Tuning a minibinder against a DUF4219 protein

The starting design is a helical minibinder of 87 residues, and modelling finds no dependable way to seat it on its target, a DUF4219 domain-containing protein from Obtectomera. Nothing here is measured: every structure and outcome is computed.

Target, possibly a single domain of the protein: MASSIKIDRLTGDNYDTWKINMRAILIKDDLWEYVSGALPKPQLSDSKYADWIKMDRKAESDLLLSISPSELAALVGWS

Starting design: DEEFSLREAKEIVDKAAKKLAKLGEDMKYFFALIFIARKIRDLIEDAEELGEDDEALIAAIMKSINRYVRMLLKLEERANLDEEEEQ

Folding the sequences together gives this model.
Amino acid sequence: MASSIKIDRLTGDNYDTWKINMRAILIKDDLWEYVSGALPKPQLSDSKYADWIKMDRKAESDLLLSISPSELAALVGWS
Amino acid sequence: DEEFSLREAKEIVDKAAKKLAKLGEDMKYFFALIFIARKIRDLIEDAEELGEDDEALIAAIMKSINRYVRMLLKLEERANLDEEEEQ
Repeated sequence: MASSIKIDRLTGDNYDTWKINMRAILIKDDLWEYVSGALPKPQLSDSKYADWIKMDRKAESDLLLSISPSELAALVGWS
Repeated sequence: DEEFSLREAKEIVDKAAKKLAKLGEDMKYFFALIFIARKIRDLIEDAEELGEDDEALIAAIMKSINRYVRMLLKLEERANLDEEEEQ
């Protein structure tokens, strides 16, 4: 039952490798089209809006979890 | 913390989008930049769709826009510093 998806988190030095691995994870989870923009957000009134937002939140979680704490802190200005 | 109007946020995102289109996937932080820019554009679209109808919801959306705009500007700064240094 060991399931392991291991990529190095995004730092200042590893973007090229991170990019390849992150795309592979997003493709595996069927989320790439939400990140790439191939499946654009529908309007608020569209019946598919809630489902799209749910998938978008999953993609966001994958991306945020793949960013190192120090890089994330730099992005939000915490230190 | 600096606060951005809806108009200012649109200008910042449009400039970022032009950089991303020009430099492409080879630009450092491209996926992070495209992600944040898309989140900002999606929020702007939602705010414009609501118009004047829900002040509290619009204010919450603007707060989120401002957070992501600050992230975008920081990330662009880091990407630009790398470009400035290389020949």

Each mutant is made from the best binder so far, called the working design.

Assuming the binder acquires p.Glu25Arg + p.Phe31Met, the complex is predicted to be less stable. The mutations reverse a loop charge and replace an aromatic ring in helix 2 with a flexible chain. Neither design docks reliably, so contacts cannot explain the decline, and the starting design stays.

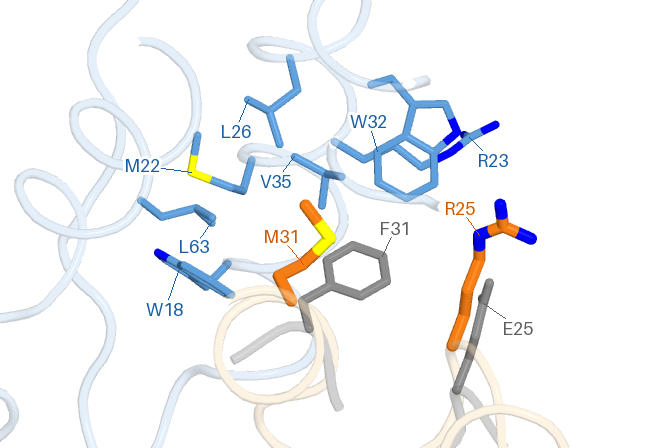
Mutations p.Glu25Arg + p.Phe31Met, with old side chains gray, new ones orange, and target residues, including Trp18, Met22 and Trp32, blue. These views use one predicted model apiece and draw its polar contacts as dashes; some don't hold up in repeat predictions, and the text doesn't count them.

Following p.Met27Ser + p.Ala32Ile, the modelled complex is far more stable. The binder now takes a definite position. Its loop residue Ser27 only grazes target Tyr15, while its Ile32, in helix 2, rests against target Trp18 and Ile67. The larger hydrophobic side chain plausibly supplies an anchor, although neither mutation is tested alone. Both are carried forward.

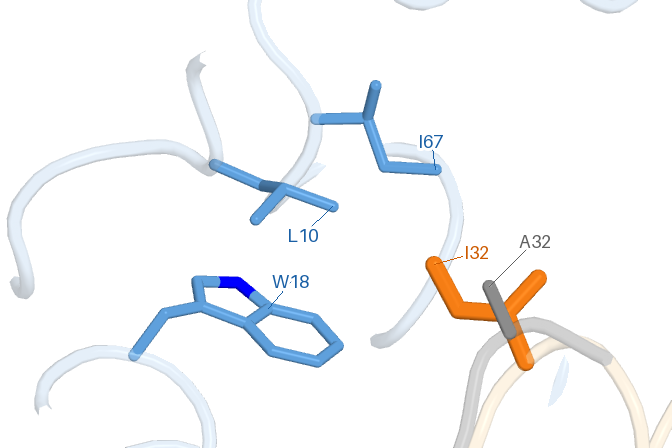
Mutation p.Ala32Ile with target Leu10, Trp18 and Ile67.

Per the model, p.Ser27Tyr + p.Arg78Glu probably leaves recognition of the target intact. The tyrosine brushes target Tyr15 as lightly as the serine does. In helix 3, binder Glu78 still touches target Ala74, but puts a like charge beside target Glu71, where arginine forms a salt bridge. Either that bridge matters little or something offsets its loss, perhaps binder Lys74 newly meeting target Ala74. Neither mutation is kept.

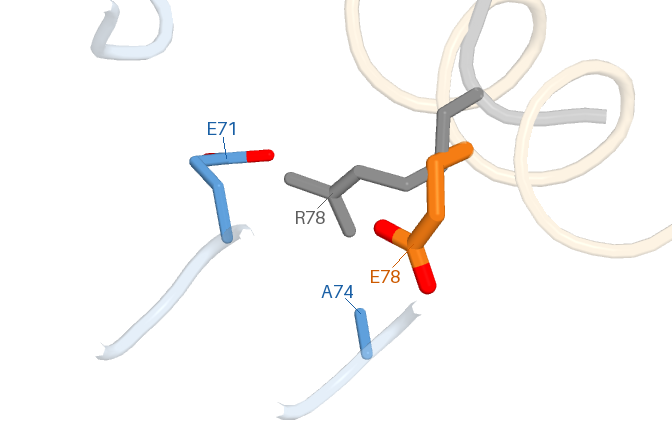
Mutation p.Arg78Glu with target Glu71 and Ala74.

The p.Phe31Leu + p.Asp42Asn mutant, set against the working design, is a stronger predicted binder. Binder Leu31 keeps a backbone hydrogen bond to target Tyr15 and contact with target Trp32, while trading the target's charged Lys19 and Arg23 for its Trp18, Met22 and Val35, likely better company for a nonpolar side chain. Binder Asn42 lies against target Lys41, as the aspartate does, and binder Arg38 shifts its hydrogen bonding from the backbone of target Tyr34 to that of Val35 and Ser36. The pair joins the working design.

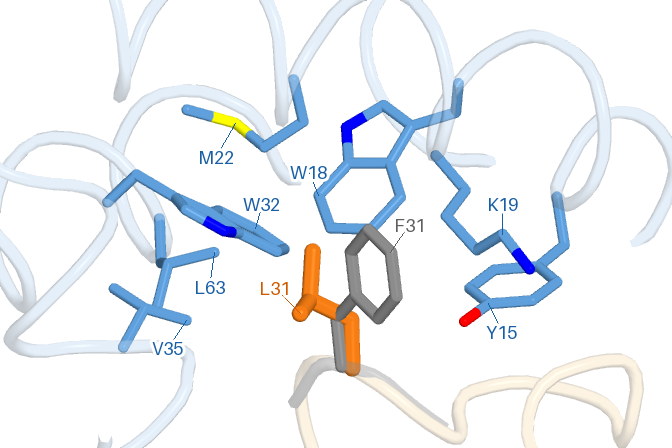
Mutation p.Phe31Leu with target Trp18, Met22, Trp32 and Val35.

Checked in silico, p.Asp46Glu + p.Arg78Glu looks like a major downgrade. Binder Asp46, in helix 2, nestles among target Lys41, Leu44 and Tyr49, forming a salt bridge to the lysine and a hydrogen bond to the tyrosine. Glutamate, one carbon longer, keeps only the bridge. Binder Glu78 again faces target Glu71, but since an earlier mutant tolerates that, suspicion falls mainly on position 46. The pair is dropped.

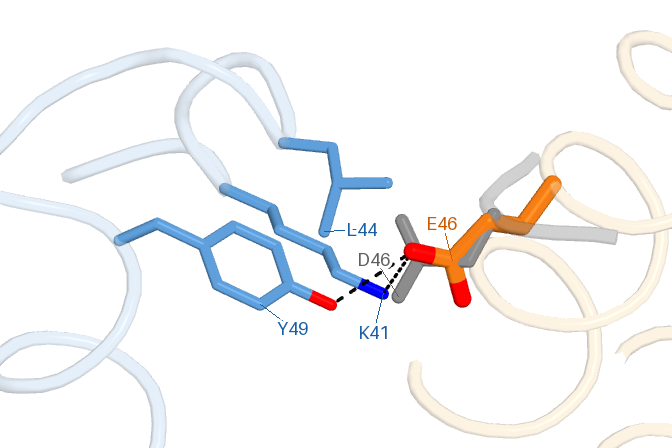
Mutation p.Asp46Glu with target Lys41, Leu44 and Tyr49.

The computed annotation for p.Leu31Phe + p.Phe35Leu is strongly affinity-reducing. Binder Phe35, in helix 2, spans target Val35, Ala59, Glu60 and Leu63, whereas the smaller leucine reaches only Leu63. Binder Phe31 meanwhile gives up target Met22 and Val35 and the backbone bond to target Tyr15. Leucine and the ring apparently cannot trade places, and the working design stands.

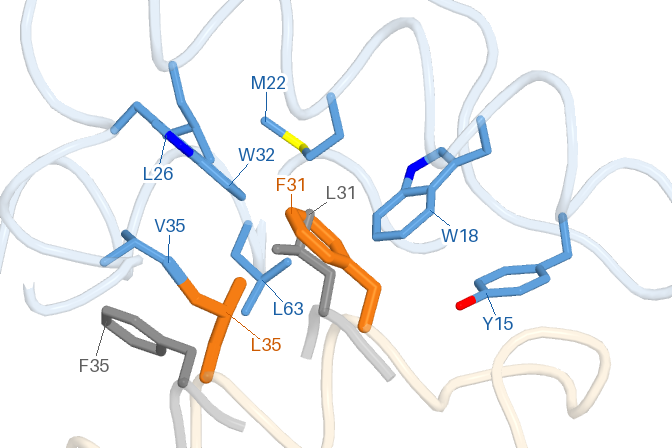
Mutations p.Leu31Phe + p.Phe35Leu with target Trp18, Trp32, Val35 and Leu63.

Should the binder acquire p.Leu31Lys + p.Phe35Tyr + p.Asp46Ser, the complex is expected to be far less stable. The mutant has no settled placement and is discarded. Lysine would bring a charge into a hydrophobic patch, and serine cannot form a salt bridge with target Lys41, but the blame cannot be apportioned.

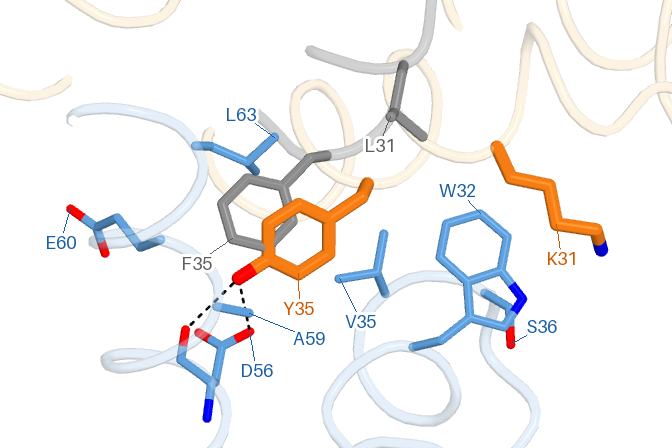
Mutations p.Leu31Lys + p.Phe35Tyr with target Trp32, Val35, Asp56 and Leu63.

After p.Met71Tyr + p.Leu75Arg, the predicted complex is much less stable. In the working design, helix 3 sets Met71 against target Val76 and its own Leu75 against target Leu75. A bulky ring and a charge may suit this aliphatic surface poorly, though the mutant's position is too uncertain to show how. Both are rejected.

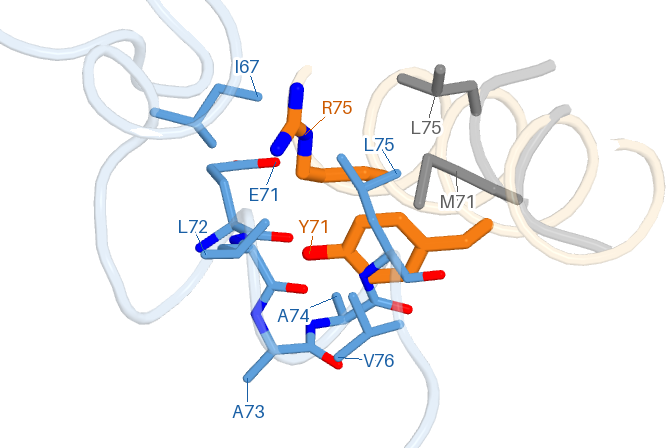
Mutations p.Met71Tyr + p.Leu75Arg, laid onto the working design's pose, with target Ala74, Leu75 and Val76.

According to the model, p.Phe35Tyr + p.Arg38Lys probably leaves recognition about the same. Binder Tyr35 retains contact with target Val35, Glu60 and Leu63 and adds hydrogen bonds to the side chain and backbone of target Asp56. Binder Lys38 still touches target Gly37 but lacks arginine's bonds to the backbone of target Val35 and Ser36. Gain and loss may cancel, and the working design is unchanged.

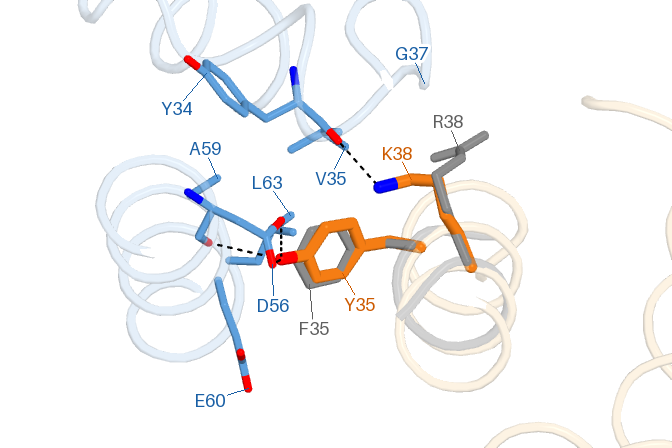
Mutations p.Phe35Tyr + p.Arg38Lys with target Val35, Gly37, Asp56 and Glu60.

Compared with the working design, p.Phe35Arg + p.Lys39Arg is predicted to bind far more weakly. Both arginines form salt bridges with target Asp56 and Glu60, but binder Lys39 already pairs with those acids. Position 35 loses target Val35 and Ala59, and binder Tyr68 loses its hydrogen bond to target Glu60. Extra charge pairing seems a poor substitute for aromatic packing, and neither mutation is retained.

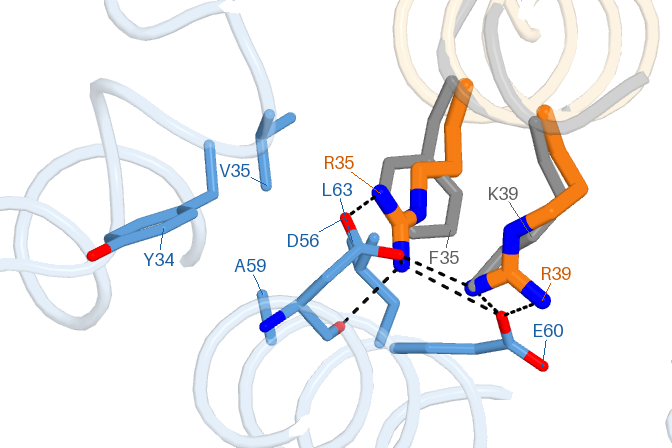
Mutations p.Phe35Arg + p.Lys39Arg with target Val35, Asp56, Glu60 and Leu63.

Examined computationally, p.Leu31Met + p.Asp46Glu + p.Met71Leu looks like a downgrade. Binder Met31 spreads to target Lys19, Arg23 and Leu63, but its neighbor Ile32 loses target Trp18. Binder Glu46 keeps the bonds to target Lys41 and Tyr49 without aspartate's close packing, and binder Leu71 still meets target Val76. Wider contact at one position does not ensure a better whole, and the mutant is set aside.

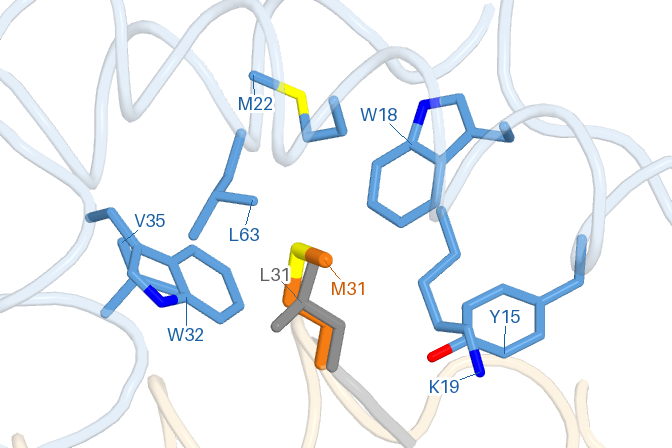
Mutation p.Leu31Met with target Trp18, Lys19, Met22 and Leu63.

For p.Lys28Arg + p.Asp46Leu, the prediction reads sharply affinity-reducing. In the binder's loop, Arg28 preserves lysine's hydrogen bond to the backbone of target Gly12. Binder Leu46 touches target Leu44 but cannot bond to target Lys41 or Tyr49, and binder Glu49 lets go of target Gln43 and Leu44. The missing carboxylate is the likelier cause. The working design stays.

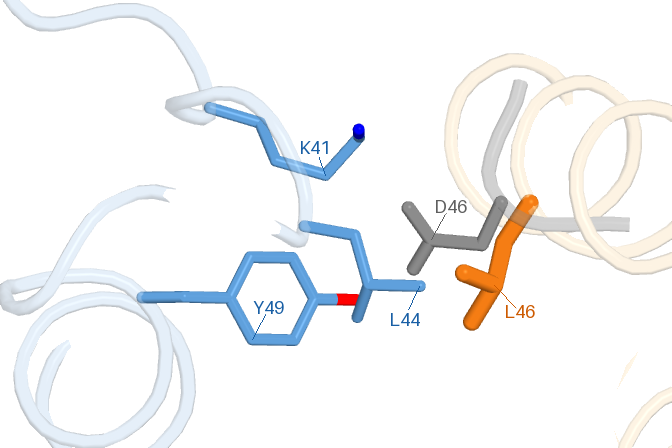
Mutation p.Asp46Leu with target Lys41, Leu44 and Tyr49.

If the binder takes on p.Asp46Glu + p.Leu75Ile, the modelled complex becomes far less stable. Binder Ile75 maintains contact with target Leu75, while binder Glu46 is left with just its salt bridge to target Lys41. Binder Glu45 loses its own bridge to that lysine, and binder Glu49 its bond to the backbone of target Leu44. The extra length at position 46 seems to unsettle its neighbors, and the pair is dropped.

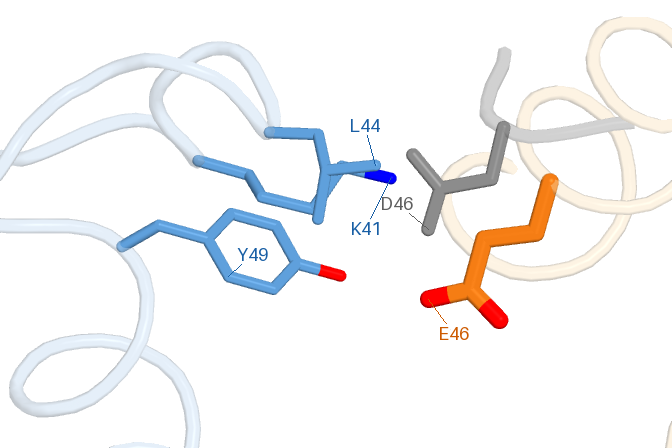
Mutation p.Asp46Glu beside target Lys41, Leu44 and Tyr49.

Following p.Lys39Tyr + p.Asp46Trp, the computed complex is much less stable. No trustworthy arrangement emerges, so the new contacts are unknown. Neutral rings cannot replace the salt bridges from binder Lys39 to target Asp56 and Glu60, or from binder Asp46 to target Lys41, which may explain the result. Neither is kept.

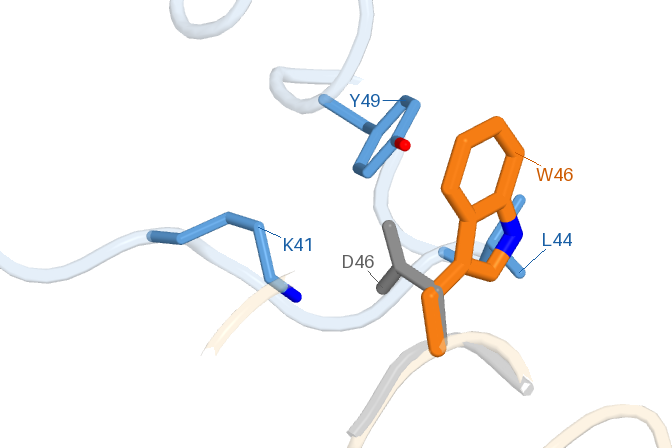
Mutation p.Asp46Trp, laid onto the working design's pose, with target Lys41, Leu44 and Tyr49.

Per the model, p.Lys39Asn + p.Leu50Ile probably impairs recognition severely. The binder's short, neutral Asn39 scarcely reaches target Asp56 and forms no salt bridge, while its Ile50, farther along helix 2, still rests on target Leu44. This points to the lost positive charge without isolating it. The mutant is rejected.

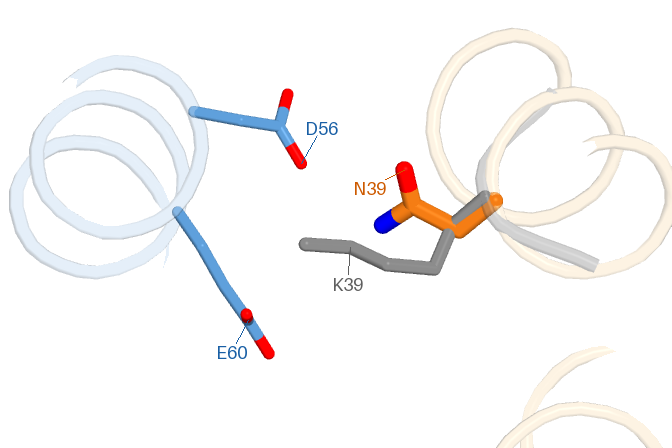
Mutation p.Lys39Asn with target Asp56 and Glu60.

Set against the working design, the p.Tyr29Arg + p.Leu31Phe mutant is a weaker predicted binder. In the binder's loop, Tyr29 leans on target Leu10 and hydrogen-bonds to target Glu71; arginine makes that bond a salt bridge but forfeits the packing. Binder Phe31 touches more of the target than leucine, including Leu26 and Leu63, yet binder Phe35 loses target Ala59. Either lost contact could contribute, and the working design stands.

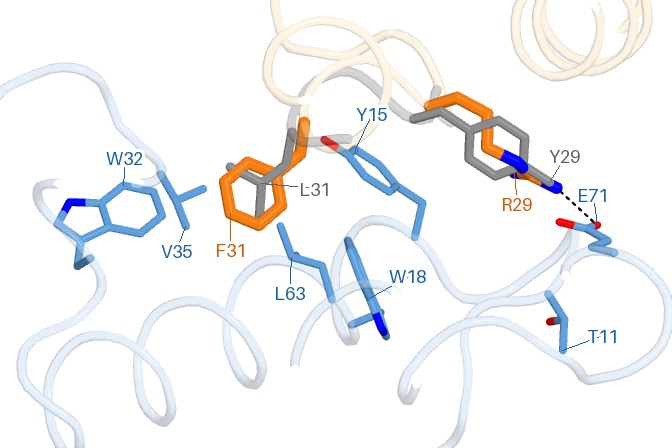
Mutations p.Tyr29Arg + p.Leu31Phe with target Tyr15, Trp18, Leu63 and Glu71.

Tested in silico, p.Lys28Met + p.Lys39Tyr looks like a steep downgrade. The binder no longer finds a convincing seat. Methionine's side chain cannot donate a hydrogen bond to target Gly12, and tyrosine offers no charge to target Asp56 and Glu60. The latter loss fits the other neutral replacements of binder Lys39, though both may matter. The pair is discarded.

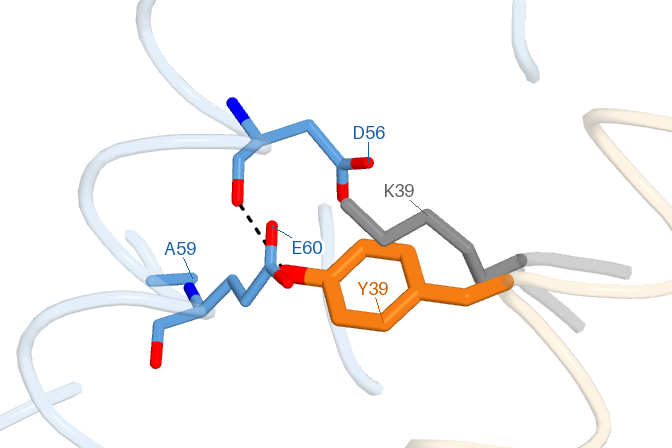
Mutation p.Lys39Tyr with target Asp56, Ala59 and Glu60.

The predicted annotation for p.Phe30His + p.Ser64Asp + p.Leu75Thr is affinity-enhancing. Binder His30, early in helix 2, keeps the backbone hydrogen bond to target Tyr15. In helix 3, position 64 makes no lasting contact before or after, and Thr75 still meets target Leu75. Binder Tyr29 gains contact with target Tyr15, while binder Ile32 loses target Ile67. These shifts do not explain the gain, though more polar side chains may suit these positions. All three mutations are kept.

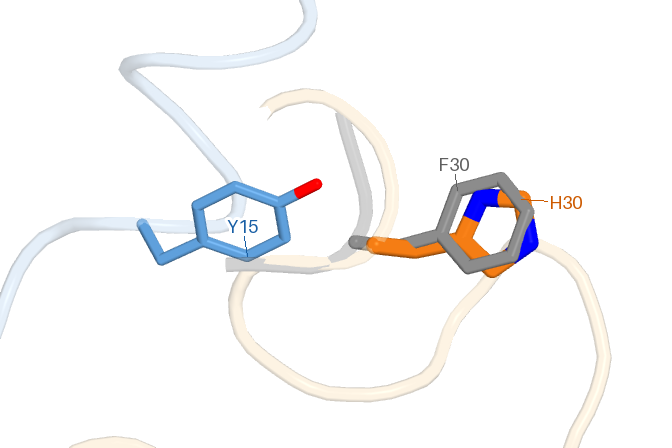
Mutation p.Phe30His with target Tyr15.

This mutant is the best design overall, carrying p.Met27Ser + p.Phe30His + p.Phe31Leu + p.Ala32Ile + p.Asp42Asn + p.Ser64Asp + p.Leu75Thr. It is predicted to bind far better than the starting design, through a confidently modelled interface.

Final design: DEEFSLREAKEIVDKAAKKLAKLGEDSKYHLILIFIARKIRNLIEDAEELGEDDEALIAAIMKDINRYVRMLLKTEERANLDEEEEQ

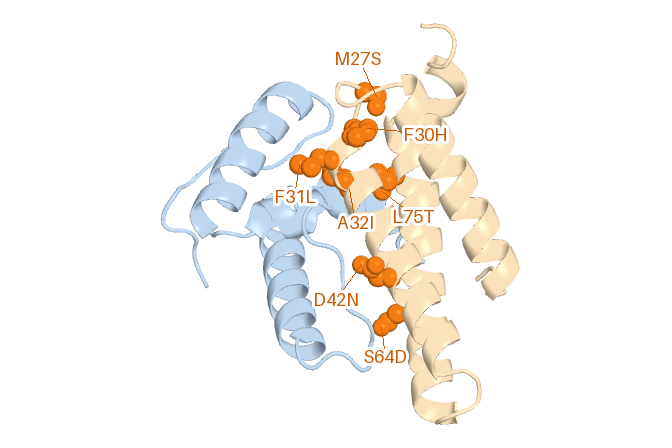
The whole final complex, with the target pale blue, the binder pale orange, and side chains that differ from the start as orange spheres.

The predictions favor a binder whose helix 2 carries the interface, hydrophobic at one end and charged farther along. They prefer leucine at binder position 31 and isoleucine at 32 against target Met22, Trp32 and Trp18, and an aromatic ring at 35 over target Val35 and Leu63. Next, binder Arg38 bonds to the target backbone, Lys39 pairs with the target's acidic Asp56 and Glu60, and the binder's short Asp46 fits among target Lys41, Leu44 and Tyr49. Every mutant that replaces binder Lys39 or Asp46 fares worse, even with the charge conserved, although each carries other mutations too.

At the edges, the favored design keeps binder Lys28 at target Gly12, binder Tyr29 at target Leu10 and Glu71, and binder Tyr68 at target Glu60, with uncharged side chains of modest size at 71 and 75 facing target Leu75 and Val76. Binder positions 27 and 78 appear more forgiving. The predictions argue against placing positive charge at binder positions 31, 35 or 75, shrinking the ring at 35, neutralizing 39, or lengthening or removing the acid at 46.